# Designing a nanobody against primosomal replication protein N

The target was primosomal replication protein N from Alcanivoracaceae.

Target sequence: MSTQQNCCVLTGQIAEIEPVRYTPAGVPRLRVWLEHRSRQEEAGTPREVHARLAVILAGTLTDSASGLNVGDQVRVEGFISRAGLKGDAKDRLQLHAQSLSRLD

Starting nanobody, numbered sequentially along its chain: QVQLQESGGGLVQAGGSLRLSCAASGSISGIDAMGWYRQAPGKEREFVAAITRDGETYYADSVKGRFTISRDNAKNTVYLQMNSLKPEDTAVYYCAVYRSTRSFRLYWGQGTQVTVSS

Computed backbone of the complex, before any changes:
């Protein structure tokens, strides 16, 4: 096991669903945009937090994602990775889902 | 909302060819990609080939050079030309359609049997 950990849990609302794409190996990928809003404590002070983050659903998660709608509230567990290898994409982060579930 | 009609399966000798078709009807606006998966007895369903709305094609390594996917946009139909068939290509072949608008939906055909005899 690596000495570094990379675990992220985020809840939010699906704001956008992009067309399905494929990796060169034929793995389907679905990119959705998750909008998160919460109130957090930072240095003892309440703070409003807004975030918009791309969430990547790949492989069999695309099967279970059938039925997902813009506006759905979801919980995503997964890991953070950069969006690409070069340019602005190497500095942008995205959340690669290991699971996604709907919230009531 | 999307209905899929598959055809073209059957029995063929090794080295032969078959052409599968999958016609989509119903709420077909917003189809992002169409493709084929297959499932042999006792095995997991596996990716075969896909074609996207913008015409990009993808193939599993096991079928590259032998299978060709194409699409007739006027008929909303995807085709899989299968050449140089081998016994290990024997499986039920399923059409899959991905549709994204304000919702994400994945539709499956009922499957068509392809049997390749030695």
């Amino acid at each position: 096991m690596s000495t570094q950990q990379n675990c992220c849990v985020l809840t939010g609302q699906i704001a956008e669903i992009e067309p399905v794409r494929y990796t060169p190996a034929g793995v389907p990928r679905l990119r959705v945009w998750l909008e998160h809003r919460s109130r957090q404590e930072e240095a003892g002070t309440p703070r409003e937090v807004h975030a918009r983050l791309a969430v990547i659903l790949a492989g069999t998660l695309t099967d279970s994602a059938s039925g997902l709608n813009v506006g759905d509230q979801v919980r995503v567990e997964g890991f953070i990775s950069r969006a690409g290898l070069k340019g602005d994409a190497k500095d942008r982060l995205q959340l690669h889902a290991q699971s996604l579930s709907r919230l009531d | 909302q999307v209905q899929l009609q598959e055809s073209g399966g059957g029995l063929v000798q090794a080295g032969g060819s078959l052409r599968l078709s999958c016609a989509a009807s119903g709420s077909i606006s917003g189809i992002d990609a169409m493709g084929w998966y297959r499932q042999a007895p006792g095995k997991e369903r596996e990716f075969v080939a896909a074609i996207t709305r913008d015409g990009e094609t993808y193939y599993a390594d096991s079928v590259k050079g032998r299978f060709t996917i194409s699409r007739d946009n006027a008929k909303n139909t995807v085709y899989l030309q299968m050449n140089s068939l081998k016994p290990e290509d024997t499986a039920v072949y399923y059409c899959a359609v991905y549709r994204s608008t304000r919702s994400f939906r994945l539709y499956w055909g009922q499957g068509t049997q392809v049997t390749v005899s030695s």

All structures were computed rather than measured, as was every verdict on whether a mutation helped binding, hurt it or left it alone.

## 1. Tyrosine in place of Asp54

The nanobody's Asp54, in CDR2, had no stable contact with the target. Tyrosine in its place was computed to be unfavorable. The ring found no partner either, and the nanobody's Phe104 lost its packing against target Val20, a distant effect with no clear explanation.

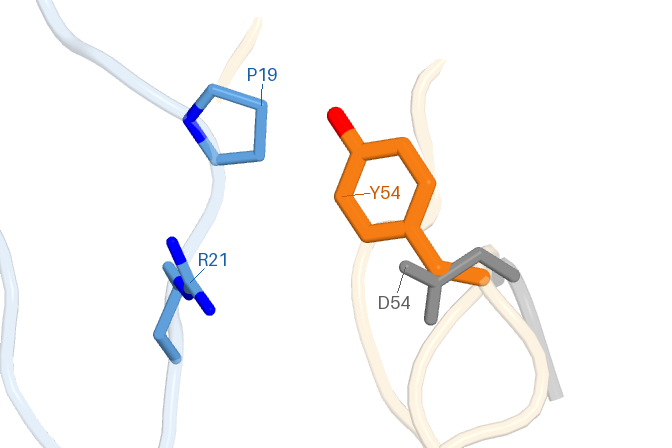
Tyrosine (orange) in place of Asp54 (gray), with target Pro19 and Arg21 (blue). Here and below, any dashes link polar atoms that lie close in one sampled model; only those that persist from model to model count as bonds in the text.

## 2. Isoleucine in place of Asp32, phenylalanine in place of Tyr98, asparagine in place of Ser100

In CDR1, Asp32 touched target Pro19 and hydrogen-bonded to the Val20 backbone. In CDR3, Tyr98 lay against target Val20, Tyr22 and Pro28, while Ser100 only grazed the surface. The combination was computed to be strongly unfavorable.

Phe98 kept the ring's contacts and Asn100 bonded to the target's Glu18 backbone, but Ile32 could only pack against Pro19 and Val20. Losing the hydrogen bond there may have mattered, although no single mutation could be blamed.

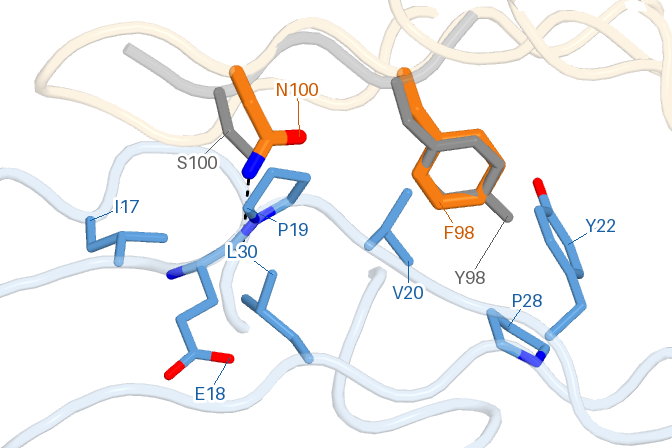
Phenylalanine in place of Tyr98 and asparagine in place of Ser100, with target Ile17 to Val20, Tyr22 and Pro28.

## 3. Methionine in place of Arg102

Arg102, in CDR3, rested on target Val70 and formed a backbone-to-backbone hydrogen bond with it. Methionine was computed to be unfavorable. It preserved both interactions, and the nanobody's Ser100 gained a bond to the target's Glu18 backbone, so the contacts did not account for the decline.

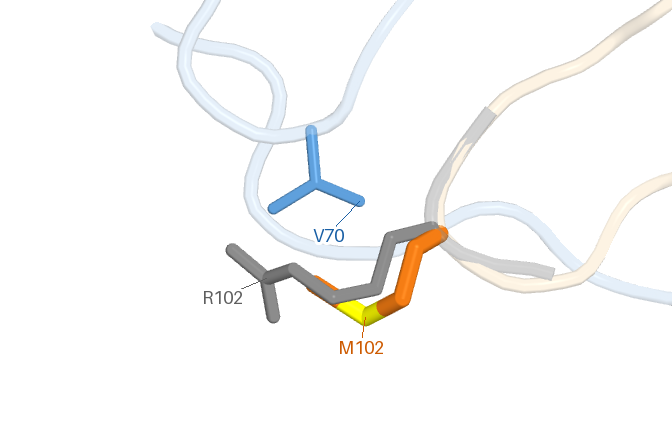
Methionine in place of Arg102, with target Val70.

## 4. Tyrosine in place of Ser103

The neighboring Ser103 packed against target Asn69. With tyrosine there, the computed effect was neutral, and the parent sequence stayed. The ring met the same asparagine and no new partner, suggesting spare room but little to gain from filling it.

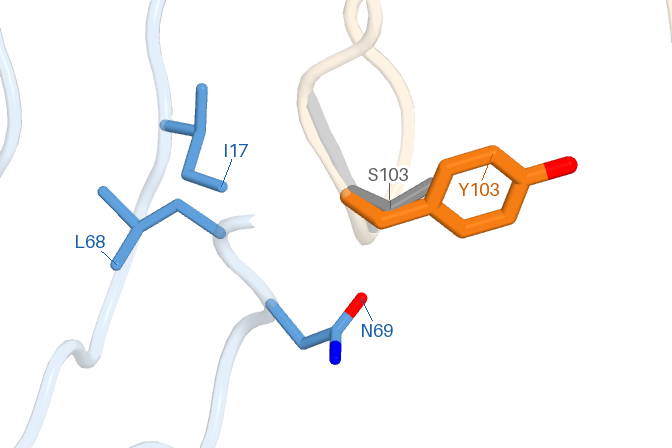
Tyrosine in place of Ser103, with target Ile17, Leu68 and Asn69.

## 5. Tryptophan in place of Tyr58

Tyr58 in CDR2 packed against target Tyr22, as did the nanobody's Ala33, Phe47, Ala50, Thr52 and Tyr98. Tryptophan was computed to be unfavorable, even though it extended the contact to target Thr23 and Pro24. The larger ring may have fitted less comfortably in the cluster around Tyr22.

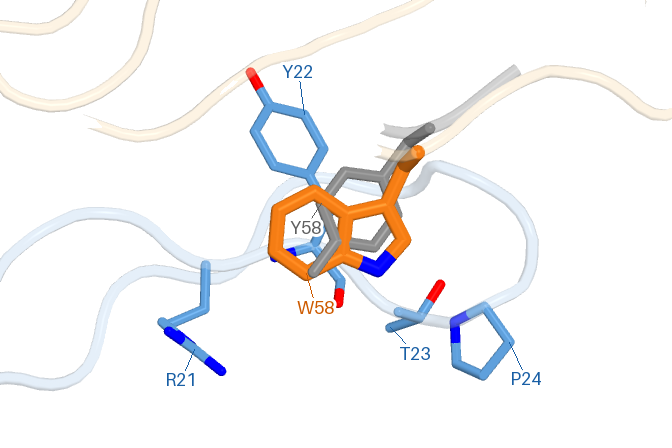
Tryptophan in place of Tyr58, with target Arg21, Tyr22, Thr23 and Pro24.

## 6. Aspartate in place of Tyr58

This design put a short, acidic side chain where Tyr58 met target Tyr22. The computed result was highly unfavorable. Asp58 still touched Tyr22, but the nanobody's Tyr98 lost contact with target Pro28. A carboxylate offers little nonpolar surface and is costly to shield from water, so it was probably a poor substitute for a ring.

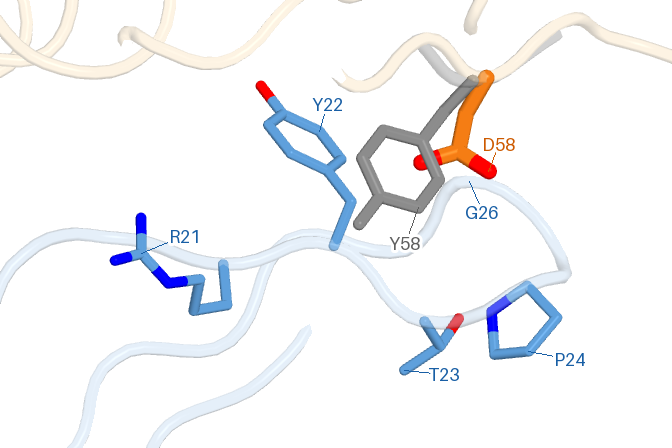
Aspartate in place of Tyr58, with target Arg21 to Pro24 and Gly26.

## 7. Tyrosine in place of Leu106

Leu106, late in CDR3, packed against target Asp63 and hydrogen-bonded through its backbone to Ser66. Tyrosine was computed to be very unfavorable. Both interactions survived, leaving the penalty unexplained, though a long, rigid ring may have been awkward beside this helical part of the target.

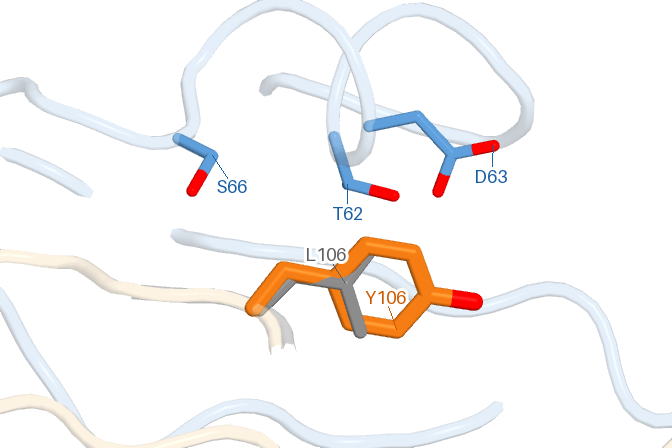
Tyrosine in place of Leu106, with target Thr62, Asp63 and Ser66.

## 8. Serine in place of Asp54, histidine in place of Ser103, tyrosine in place of Leu106

In the parent sequence, Asp54 had no steady partner, Ser103 touched target Asn69, and Leu106 met target Asp63 and Ser66. Together the mutations were computed to be strongly unfavorable. The complex could not be placed reliably, so its contacts could not be read. Tyr106 was the natural suspect, having done badly alone.

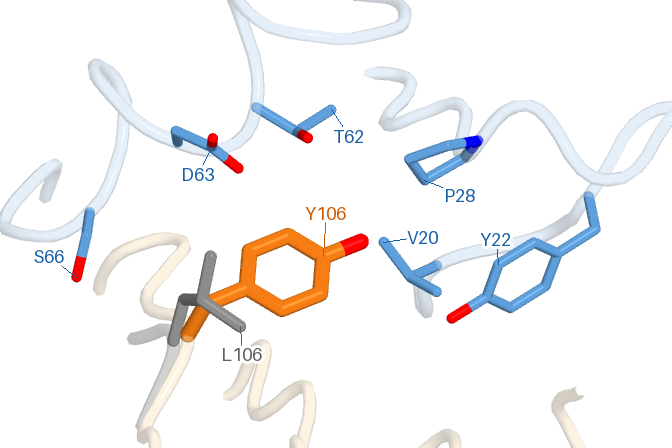
Tyrosine in place of Leu106, laid onto the parent sequence's pose, with target residues including Thr62, Asp63 and Ser66.

## 9. Glycine in place of Thr101

Thr101, in CDR3, only brushed target Ile17. Glycine was computed to be favorable, and this design became the parent sequence. Gly101 itself made only glancing contact with target Ile17 and Val70. The gain may therefore have come from the loop's shape, since threonine branches close to the backbone and restricts its conformations.

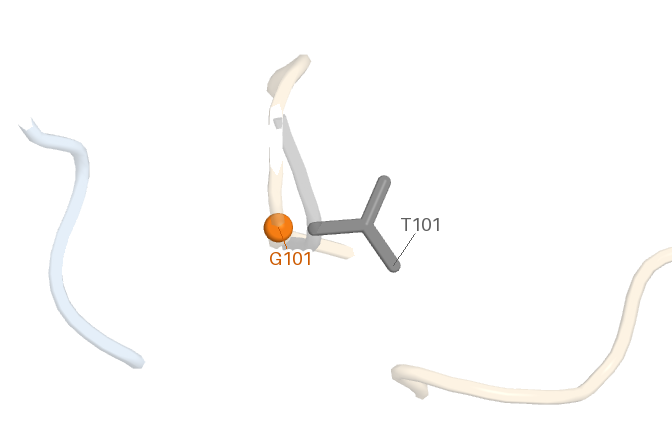
Glycine in place of Thr101, with no target residue near enough to be drawn.

## 10. Serine in place of Asp32, glutamate in place of Arg99, leucine in place of Phe104

Asp32 touched target Pro19 and bonded to the Val20 backbone, while Arg99 in CDR3 had no lasting contact. Phe104 lay among target Ile17, Val20, Leu30, Ala65 and Ser66, its backbone bonded to those of Gly67 and Leu68. This set was computed to be favorable, and all three mutations were carried forward.

Ser32 preserved the aspartate's interactions, and Glu99 remained without a partner. Leu104 kept the backbone bonds and the packing on Ile17, Leu30 and Ala65. Elsewhere, Tyr98 gained packing and a hydrogen bond with target Thr62, Ser100 bonded to the target's Glu18 backbone, and Arg102 stopped packing on target Val70. The smaller leucine may have let CDR3 settle differently, but the credit belonged to the set as a whole.

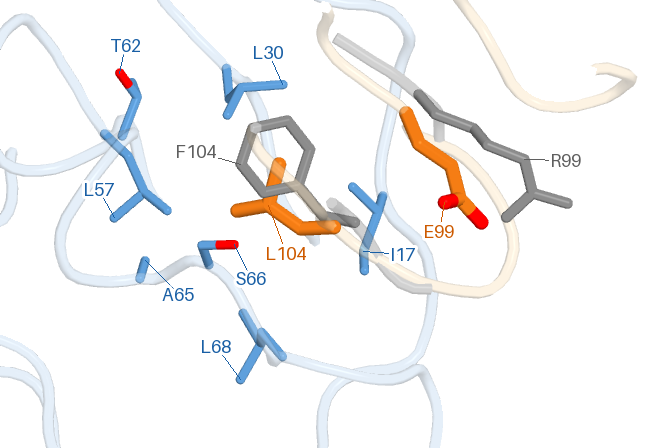
Leucine in place of Phe104 and glutamate in place of Arg99, with target residues including Ile17, Leu30, Thr62, Ala65 and Leu68.

## 11. Tyrosine in place of Gly101

Gly101 barely reached target Ile17 and Val70. Tyrosine was computed to be neutral and was not kept. It packed on target Pro19 and formed a backbone-to-backbone bond with Ile17, perhaps offsetting the loss of glycine's flexibility. Small size was apparently not a requirement here.

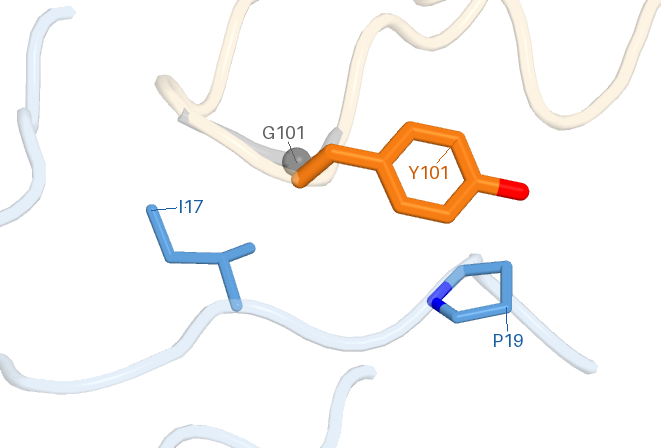
Tyrosine in place of Gly101, with target Ile17 and Pro19.

## 12. Glycine in place of Ser100

In the current parent sequence, Ser100 hydrogen-bonded to the backbone of target Glu18. Removing its side chain was computed to be unfavorable. Gly100 had no stable contact, and the nanobody's Ser32 lost its bond to the target's Val20 backbone. A side chain here probably helped seat the nanobody along this stretch.

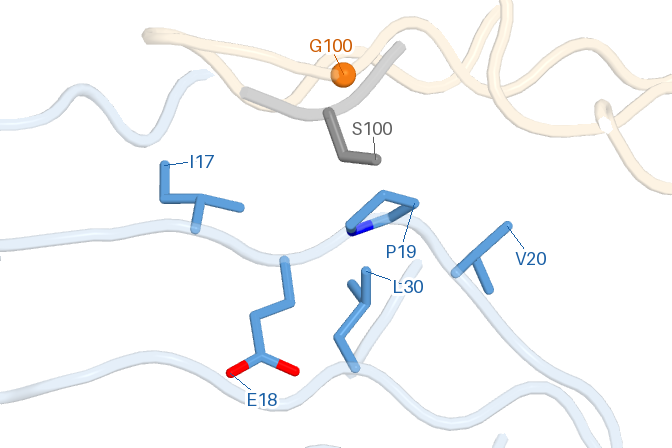
Glycine in place of Ser100, with target Ile17 to Val20 and Leu30.

## 13. Threonine in place of Ser100

Threonine added a methyl group to the serine that bonded to target Glu18. The computed effect was favorable, making this the new parent sequence. Thr100 gave up that bond and packed against target Ile17 and Pro19, while Gly101 gained a backbone-to-backbone bond with Ile17. The methyl group likely suited these nonpolar neighbors and helped align the loop.

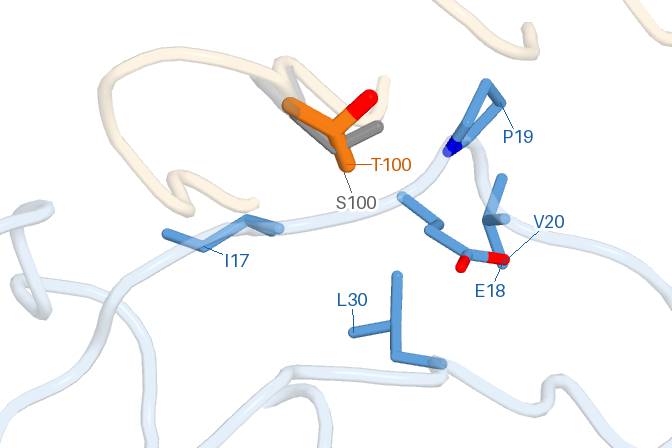
Threonine in place of Ser100, with target Ile17 to Val20 and Leu30.

## 14. Leucine in place of Ser103

Ser103 still rested against target Asn69. Leucine was computed to be neither favorable nor unfavorable, so serine remained. Like tyrosine earlier, it simply touched Asn69, whose polar side chain presumably offered little reward for added hydrophobic surface.

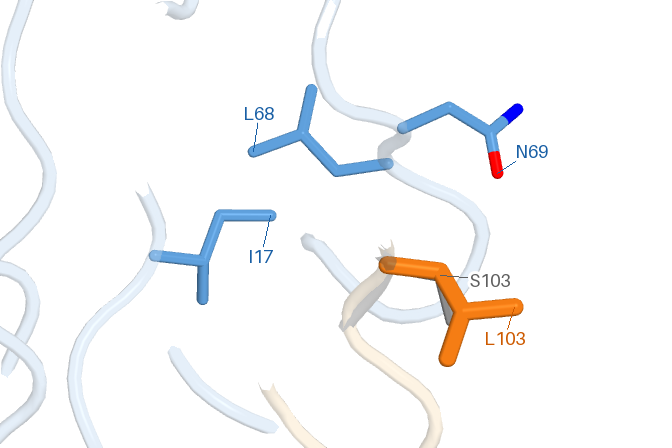
Leucine in place of Ser103, with target Ile17, Leu68 and Asn69.

## 15. Aspartate in place of Ala33, tryptophan in place of Tyr98, histidine in place of Ser103

Ala33 in CDR1 touched target Tyr22, and Ser103 touched target Asn69. Tyr98 packed on target Val20, Pro28 and Thr62 and hydrogen-bonded to the threonine. This design was computed to be highly unfavorable.

His103 bonded to Asn69, but Asp33 brought a charge against Val20 and Tyr22, and Trp98 traded Pro28 for Leu30 and lost the Thr62 bond. The nanobody's Ser32 and framework Trp108 also lost their bonds to target Val20 and Asp63, respectively. Buried charge and excess bulk were both plausible causes, but could not be separated.

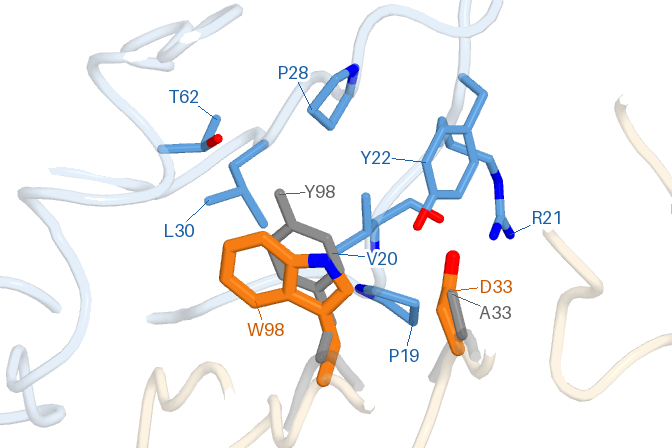
Tryptophan in place of Tyr98 and aspartate in place of Ala33, with target residues including Val20, Tyr22, Pro28, Leu30 and Thr62.

## 16. Glycine in place of Ser32, arginine in place of Tyr98, threonine in place of Leu104

Ser32 engaged target Pro19 and Val20, Tyr98 spanned target Val20, Pro28 and Thr62, and Leu104 nestled among target Ile17, Leu30, Ala65 and Leu68. The mutations were computed to be very unfavorable as a group.

Gly32 lost its contacts, and Thr100 came away from target Ile17 and Pro19. Arg98 bonded to Thr62 but no longer reached Pro28, while Thr104 added a bond to the Ala65 backbone. The new hydrogen bonds probably could not repay the lost packing, though no mutation's share was isolated.

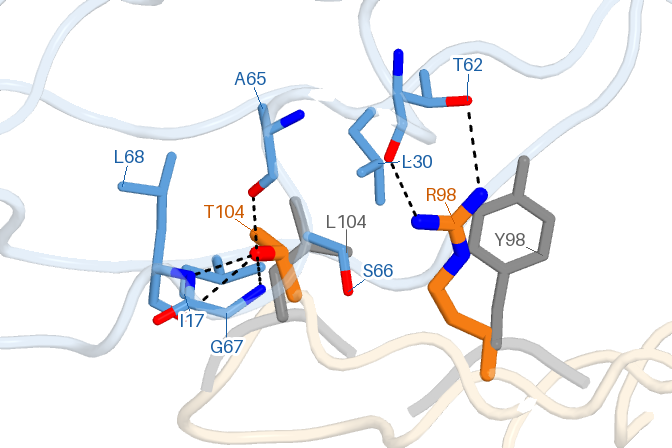
Threonine in place of Leu104 and arginine in place of Tyr98, with target Ile17, Leu30, Thr62 and Ala65 to Leu68.

## 17. Methionine in place of Arg102

By now Arg102 held target Val70 only through a backbone-to-backbone bond. This time methionine was computed to be neutral, and it was not adopted. It kept the bond and restored packing on Val70, which arginine had still provided in design 3. That difference might explain why the same mutation fared differently in the two parent sequences.

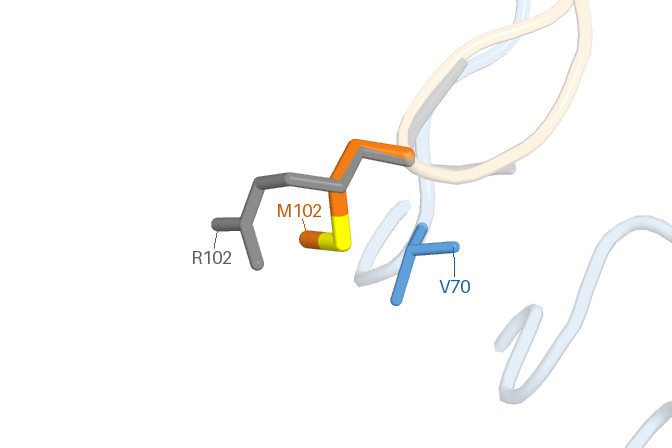
Methionine in place of Arg102 in the later parent sequence, with target Val70.

## 18. Asparagine in place of Tyr98

This design changed only Tyr98, which packed on target Val20, Pro28 and Thr62 and bonded to the last of these. Asparagine was computed to be strongly unfavorable. It retained Val20 and hydrogen-bonded to target Tyr22, but lost Pro28 and Thr62, while Trp108 lost its bond to target Asp63. The short amide likely could not match tyrosine's reach or nonpolar surface.

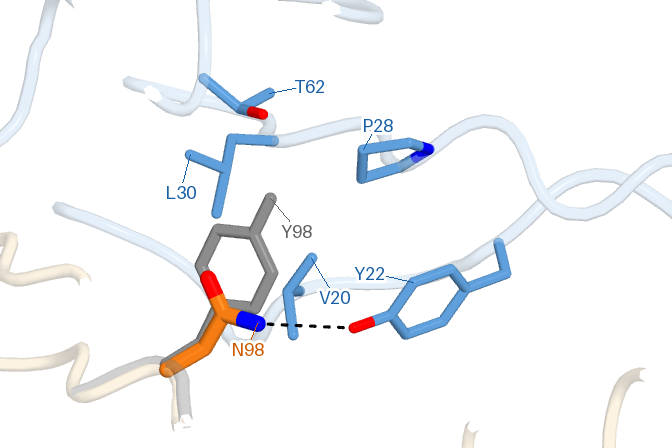
Asparagine in place of Tyr98, with target Val20, Tyr22, Pro28, Leu30 and Thr62.

## What this target wants from a binder

The best sequence was that of design 13, carrying Ser32, Glu99, Thr100, Gly101 and Leu104. It was computed to be far more favorable than the start, with a confidently predicted interface.

Final nanobody: QVQLQESGGGLVQAGGSLRLSCAASGSISGISAMGWYRQAPGKEREFVAAITRDGETYYADSVKGRFTISRDNAKNTVYLQMNSLKPEDTAVYYCAVYETGRSLRLYWGQGTQVTVSS

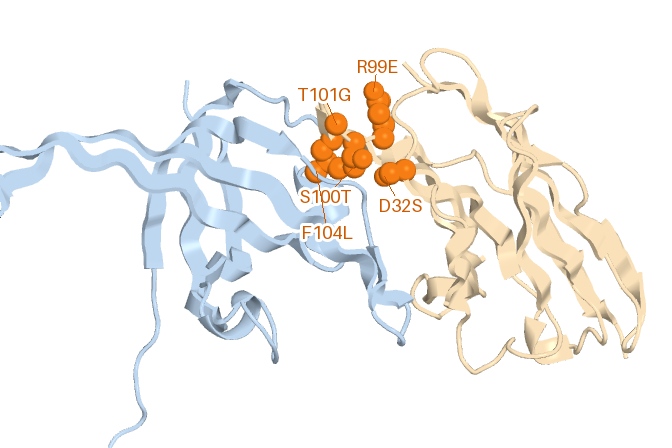
The final complex, with the target in pale blue, the nanobody in pale orange and the side chains that differ from the start as orange spheres.

The predictions favored a snug, uncharged surround for target Tyr22, formed by the nanobody's Ala33, Phe47, Ala50, Thr52 and Tyr58. Tyrosine was the best residue tried at position 58 and also at 98, where it combined packing on target Val20 and Pro28 with a hydrogen bond to Thr62.

CDR3 carried much of the remaining interface. The predictions favored threonine at 100, against target Ile17 and Pro19, and leucine over tyrosine at 106. The best designs had a hydrophobic leucine at 104 and a small hydrogen-bonding serine at 32 in CDR1, although neither was tested alone. Hydrogen bonds from nanobody residues 101, 102 and 104 to 106 tied the loop to target Ile17 and Ser66 through Val70, largely by way of backbone atoms, and Trp108 added one to target Asp63. Position 103 accepted serine, leucine or tyrosine, and position 101 did as well with tyrosine as with glycine.

The predictions argued against tyrosine at 54 or 106, tryptophan or aspartate at 58, asparagine at 98 and glycine at 100. Extra contacts were no guarantee of improvement, and the computed preference was for side chains that fitted the nonpolar patches while preserving the hydrogen bonds around them.